User: A glutamate on a helix, flanked by antibody arginines, marks this site on a BRCT domain-containing protein from Clostridium sardiniense.

The target is: MENNICKNIFDGKVIVFTGTMRESISKMREIAVNYGAKTPKAVSTRTNLVVVGKNPGKKLTKARELRIDVISEDEFWEKLSL

The starting antibody Fv is: VH: DVQLQESGPSLVKPSQTLSLTCSVTGDSGSPVVQSWIRKFPGNRLEYMGFVLFDGNTGYNPSLKSRISITRDTSKNQYYLDLNSVTTEDTATYYCANLAEGYWGQGTLVTVSA VL: DIVLTQSPATLSVTPGNSVSLSCRASQSVDDSLHWYQQKSHESPRLLIKYADERASGIPSRFSGSGSGTDFTLSINSVETEDFGMYFCQQRQKPIRTFGGGTKLEIK

How should I read the trials?

Model: Every structure and binding effect here is computed, not measured. Each trial is compared with the baseline, the best design so far. Numbering runs sequentially along each chain.

User: The first trial has heavy-chain E to S at position 100, with light-chain R to K at 91 and R to I at 96. The glutamate pairs with target K27 and both arginines with target E30, while light-chain R96 also hydrogen-bonds to target N34. What happens?

Model: Predicted affinity decreases sharply, and no reliable pose emerges. Losing complementary charges is a plausible cause.

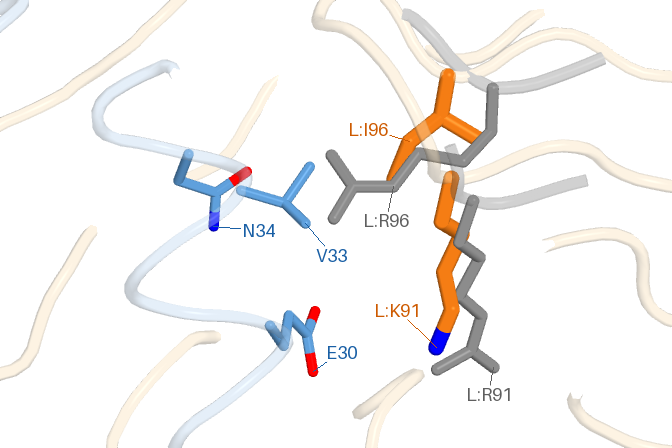
Light-chain R to I at 96 and R to K at 91 near target E30, V33 and N34, with old side chains gray, new ones orange and target residues blue. These views use one predicted model apiece and draw its polar contacts as dashes; the text counts only contacts that most of the models share.

User: Next come heavy-chain F to Y at 53 and Y to F at 59, with light-chain R to E at 96. The phenylalanine rests against target I31, Y35 and L82, the tyrosine grazes target N3, and the arginine holds target E30 and N34.

Model: This is expected to hurt badly. The complex cannot be placed with confidence, perhaps because the new glutamate repels target E30.

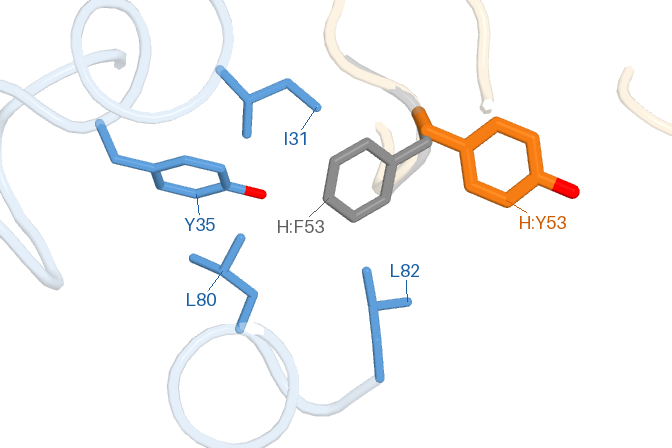
Heavy-chain F to Y at 53, laid onto the earlier pose, near target I31, Y35 and L82.

User: What about heavy-chain P to I at 31, with light-chain S to Y at 32 and E to W at 53? The proline contacts target K27 and L82, the serine brushes target R29 and T39, and the glutamate pairs with target K41.

Model: The modelled interaction gets much weaker, with no dependable pose. Added bulk and a lost charge may both contribute.

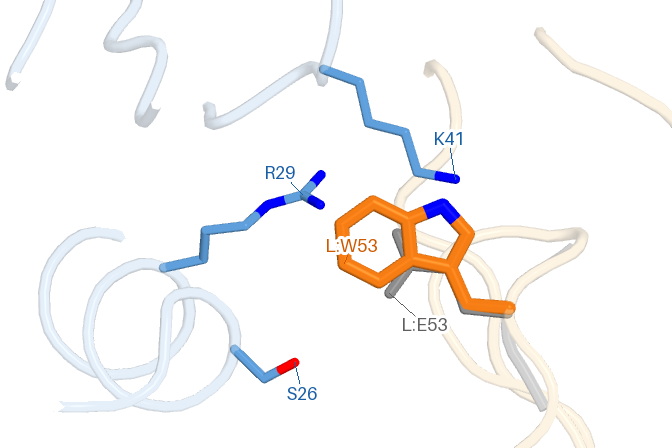
Light-chain E to W at 53, overlaid on the earlier pose, near target S26, R29 and K41.

User: And light-chain S to A at 32 with Q to S at 92? The serine skims target R29 and T39, and the glutamine lies against target K38.

Model: The pair is predicted to be very harmful. The alanine has no lasting contact, and the new serine only grazes target V33 and A37, possibly too short for target K38. Light-chain D30 also loses its salt bridge to target R46.

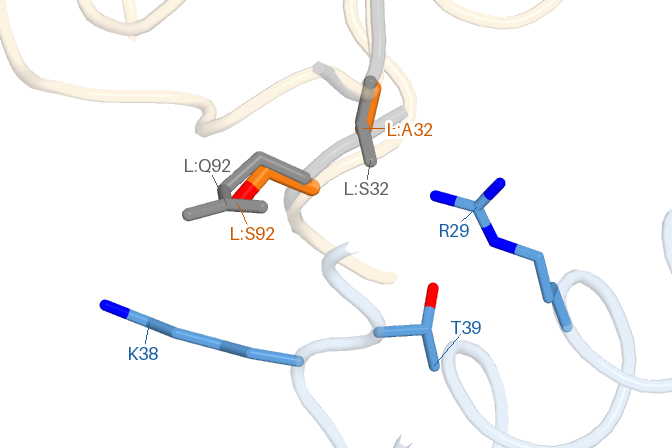
Light-chain Q to S at 92 and S to A at 32 near target R29, K38 and T39.

User: Suppose the light chain takes D to E at 30 and Q to I at 92, where the aspartate contacts target P40 and R46 and the glutamine target K38.

Model: Predicted affinity decreases steeply. The glutamate still pairs with target R46, but packing against target P40 and K38 disappears, suggesting that shape matters alongside charge.

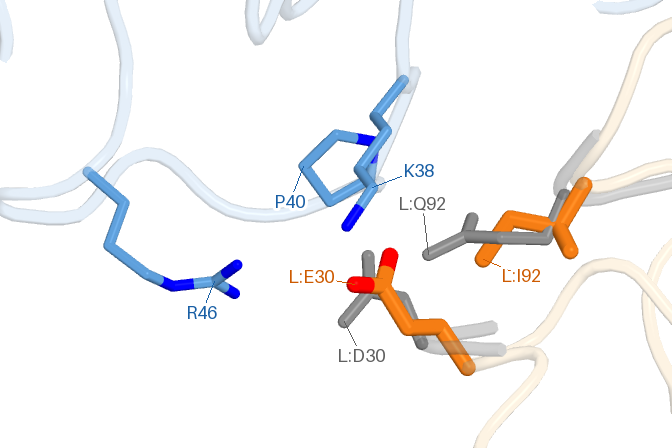
Light-chain D to E at 30 and Q to I at 92 near target K38, P40 and R46.

User: How about heavy-chain P to I at 31, with light-chain Y to F at 50 and R to N at 96? The proline meets target K27 and L82, the tyrosine target S26, R29 and K41, and the arginine target E30 and N34.

Model: The modelled interaction gets far weaker. The isoleucine hardly reaches target K27, the phenylalanine packs without a hydroxyl to bond to target S26, and the asparagine finds no steady partner. Any of these losses could matter.

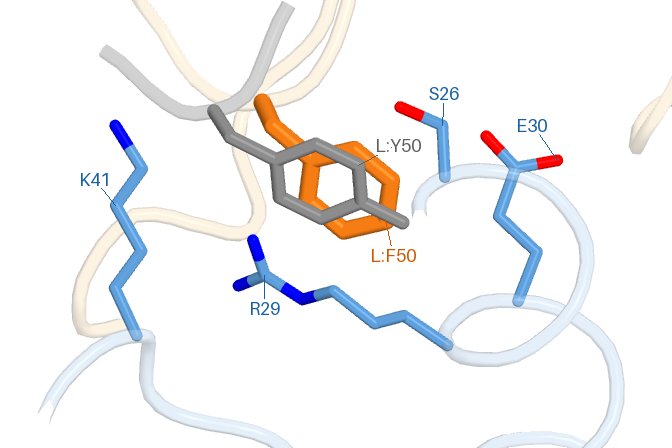
Light-chain Y to F at 50 near target S26, R29, E30 and K41.

User: Consider heavy-chain F to L at 50 and light-chain S to M at 32. The ring sits against target N34, and the serine lightly touches target R29 and T39.

Model: These substitutions are expected to hurt greatly. No trustworthy pose is available to explain why, though methionine may crowd the interface.

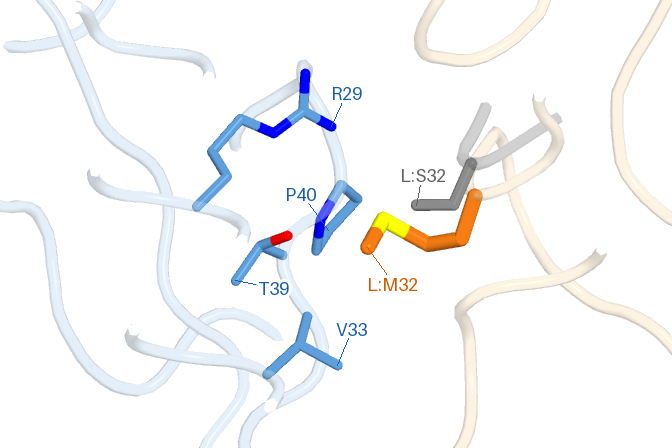
Light-chain S to M at 32 near target R29, V33 and T39.

User: What follows from light-chain D to Q at 31 and R to G at 96? The aspartate pairs with target R29 and contacts P40 and K41, while the arginine holds target E30 and N34.

Model: A large decrease in predicted affinity. The glutamine merely rests on target K41, and the glycine makes no stable contact. Removing salt bridges to target R29 and E30 is the likely cost.

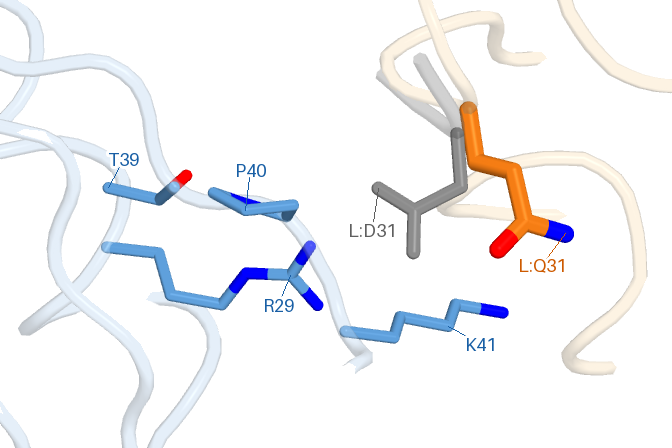
Light-chain D to Q at 31 near target R29, P40 and K41.

User: Now take heavy-chain N to S at 56 and E to D at 100, with light-chain Q to Y at 92. The asparagine skims target N4, K7 and Y35, the glutamate pairs with target K27 close to target E23, and the glutamine touches target K38.

Model: The modelled interaction gets stronger, and this becomes the baseline. The aspartate keeps the salt bridge without approaching target E23, which may ease repulsion. The tyrosine preserves packing on target K38, unlike serine or isoleucine there. Heavy-chain S56 touches little, but nearby D54 gains a salt bridge to target K7. No substitution can be credited alone.

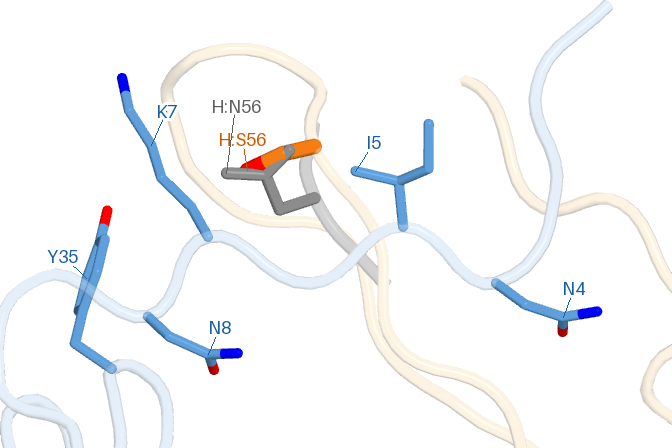
Heavy-chain N to S at 56 near target N4, I5, K7 and Y35.

User: What of heavy-chain A to L at 99, with light-chain S to T at 32 and D to E at 52? The alanine lies against target E30, while the serine and aspartate graze target R29 and K41 respectively.

Model: The set is predicted to be strongly harmful. The glutamate gains a salt bridge to target K41 and the leucine meets target K27 and E30, but contacts elsewhere with target L82 and S26 are lost. The larger side chains may displace their neighbours.

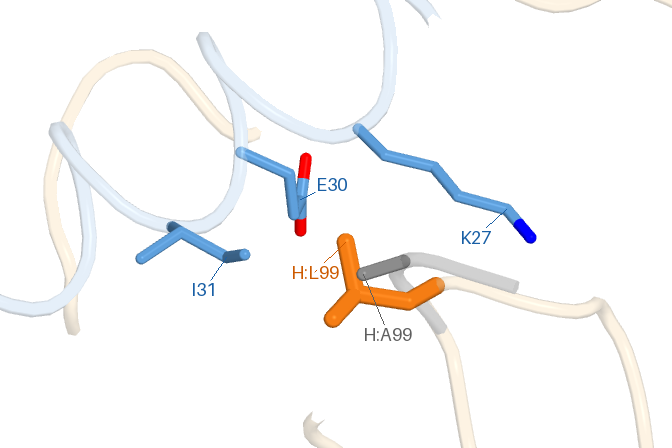
Heavy-chain A to L at 99 near target K27, E30 and I31.

User: And light-chain S to G at 32 with Y to N at 50? The serine brushes target R29, and the tyrosine covers target S26 and R29.

Model: Predicted affinity increases, so both carry forward. Neither new residue touches much, so their own contacts do not explain it. Light-chain H34 gains a hydrogen bond to target E30, while light-chain R91 trades its salt bridge there for a hydrogen bond to target T39. The loops may have room to resettle.

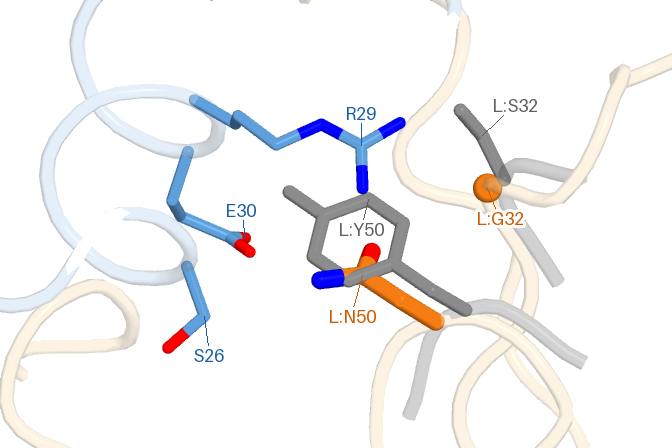
Light-chain Y to N at 50 and S to G at 32 near target S26, R29 and E30.

User: Next is heavy-chain F to Y at 53, with light-chain R to K at 91 and P to Y at 94. The phenylalanine touches target L82, the arginine target E30 and T39, and the proline target V33.

Model: The modelled interaction gets much weaker, and the pose is uncertain. Replacing proline with a bulky ring might distort that loop.

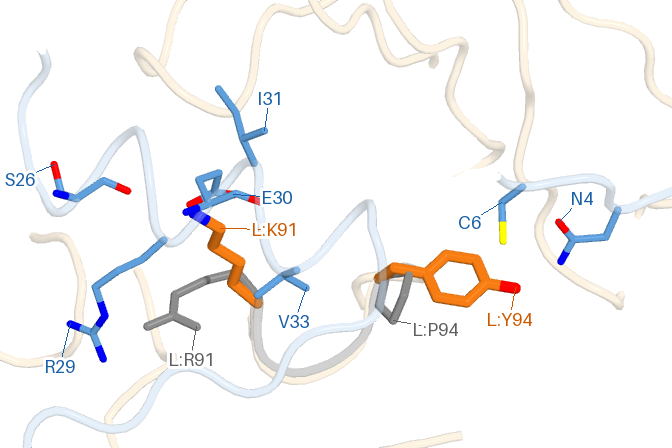
Light-chain P to Y at 94 and R to K at 91, placed on the earlier pose, near target R29, E30 and V33.

User: How do heavy-chain L to N at 52, F to I at 53 and A to G at 99 fare? The leucine contacts target Y35, the phenylalanine target L82, and the alanine target E30 and I31.

Model: They are expected to hurt considerably. The asparagine hydrogen-bonds to target N34 and the isoleucine meets target I31 and L82, but the glycine makes only glancing contact. Losing the methyl group or the aromatic ring may outweigh the gains.

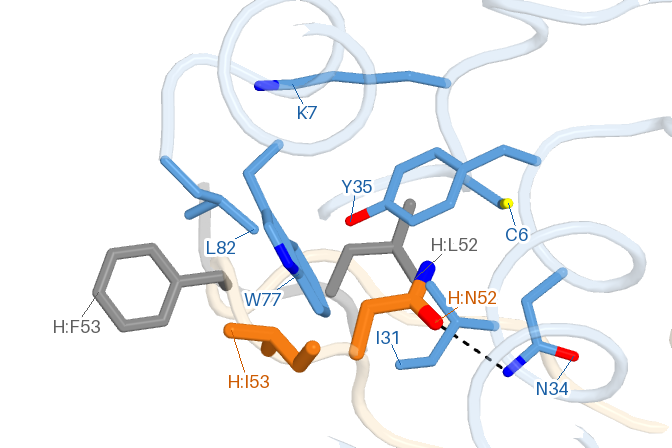
Heavy-chain F to I at 53 and L to N at 52 near target I31, N34, Y35 and L82.

User: What about heavy-chain S to Y at 56 and light-chain H to Y at 34? The serine now sits against target C6, and the histidine hydrogen-bonds to target E30.

Model: Predicted affinity decreases greatly, with no convincing pose. Either tyrosine may be too large for its space.

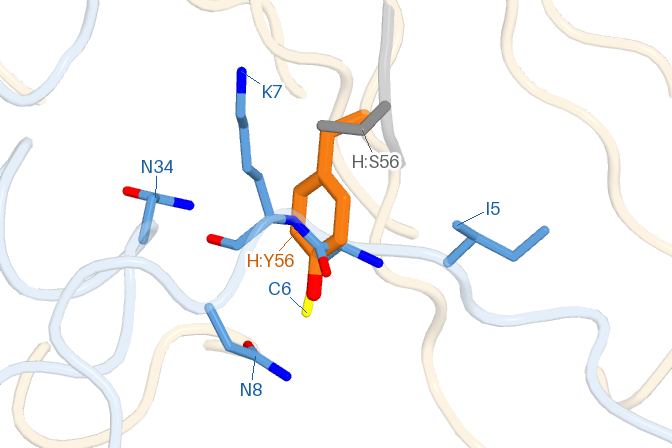
Heavy-chain S to Y at 56, superimposed on the earlier pose, near target I5, C6 and K7.

User: And heavy-chain L to N at 52, with light-chain G to S at 32 and R to A at 91? The leucine touches target Y35, the glycine has no steady partner, and the arginine contacts target E30 and T39 close to target R29.

Model: This is predicted to be helpful and becomes the baseline. The asparagine hydrogen-bonds to target N34 and Y35, and the restored serine to target R29. The alanine only skims target E30 and V33, but may relieve repulsion from target R29. The same asparagine appears in a losing trial, so its companions seem to matter.

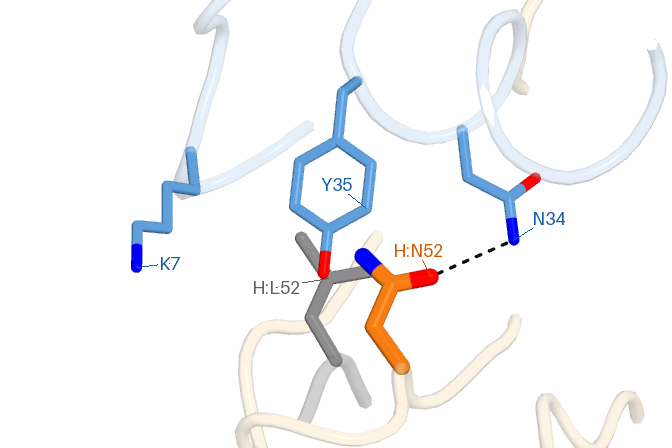
Heavy-chain L to N at 52 near target K7, N34 and Y35.

User: Which design comes out best overall?

Model: That baseline, whose modelled interaction is far stronger than the start's: VH: DVQLQESGPSLVKPSQTLSLTCSVTGDSGSPVVQSWIRKFPGNRLEYMGFVNFDGSTGYNPSLKSRISITRDTSKNQYYLDLNSVTTEDTATYYCANLADGYWGQGTLVTVSA VL: DIVLTQSPATLSVTPGNSVSLSCRASQSVDDSLHWYQQKSHESPRLLIKNADERASGIPSRFSGSGSGTDFTLSINSVETEDFGMYFCQQAYKPIRTFGGGTKLEIK

It carries heavy-chain N52, S56 and D100 with light-chain N50, A91 and Y92, and its interface is confidently predicted.

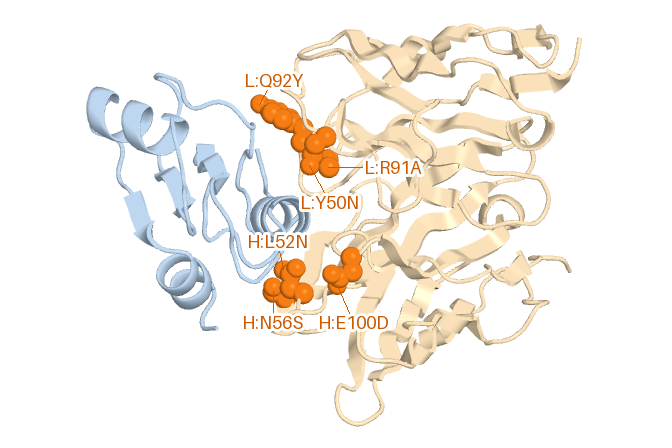
The whole final complex, with the target pale blue, the binder pale orange and side chains that differ from the start as orange spheres.

User: What does this target want from a binder?

Model: The predictions favor acidic side chains facing its basic ones: light-chain D30 at target R46, light-chain D31 at target R29, light-chain D52 and E53 at target K41, and heavy-chain D54 and D100 at target K7 and K27. Target E30 suits light-chain R96 and H34, while target N34 and Y35 suit the amide of heavy-chain N52. For packing, they favor heavy-chain P31 and F53 against target L82, and light-chain Y92 against target K38.

They disfavor replacing light-chain R96, or adding bulk at light-chain 32 and 34 or heavy-chain 56 and 99. Every trial combines substitutions, so these preferences for single positions remain inferences.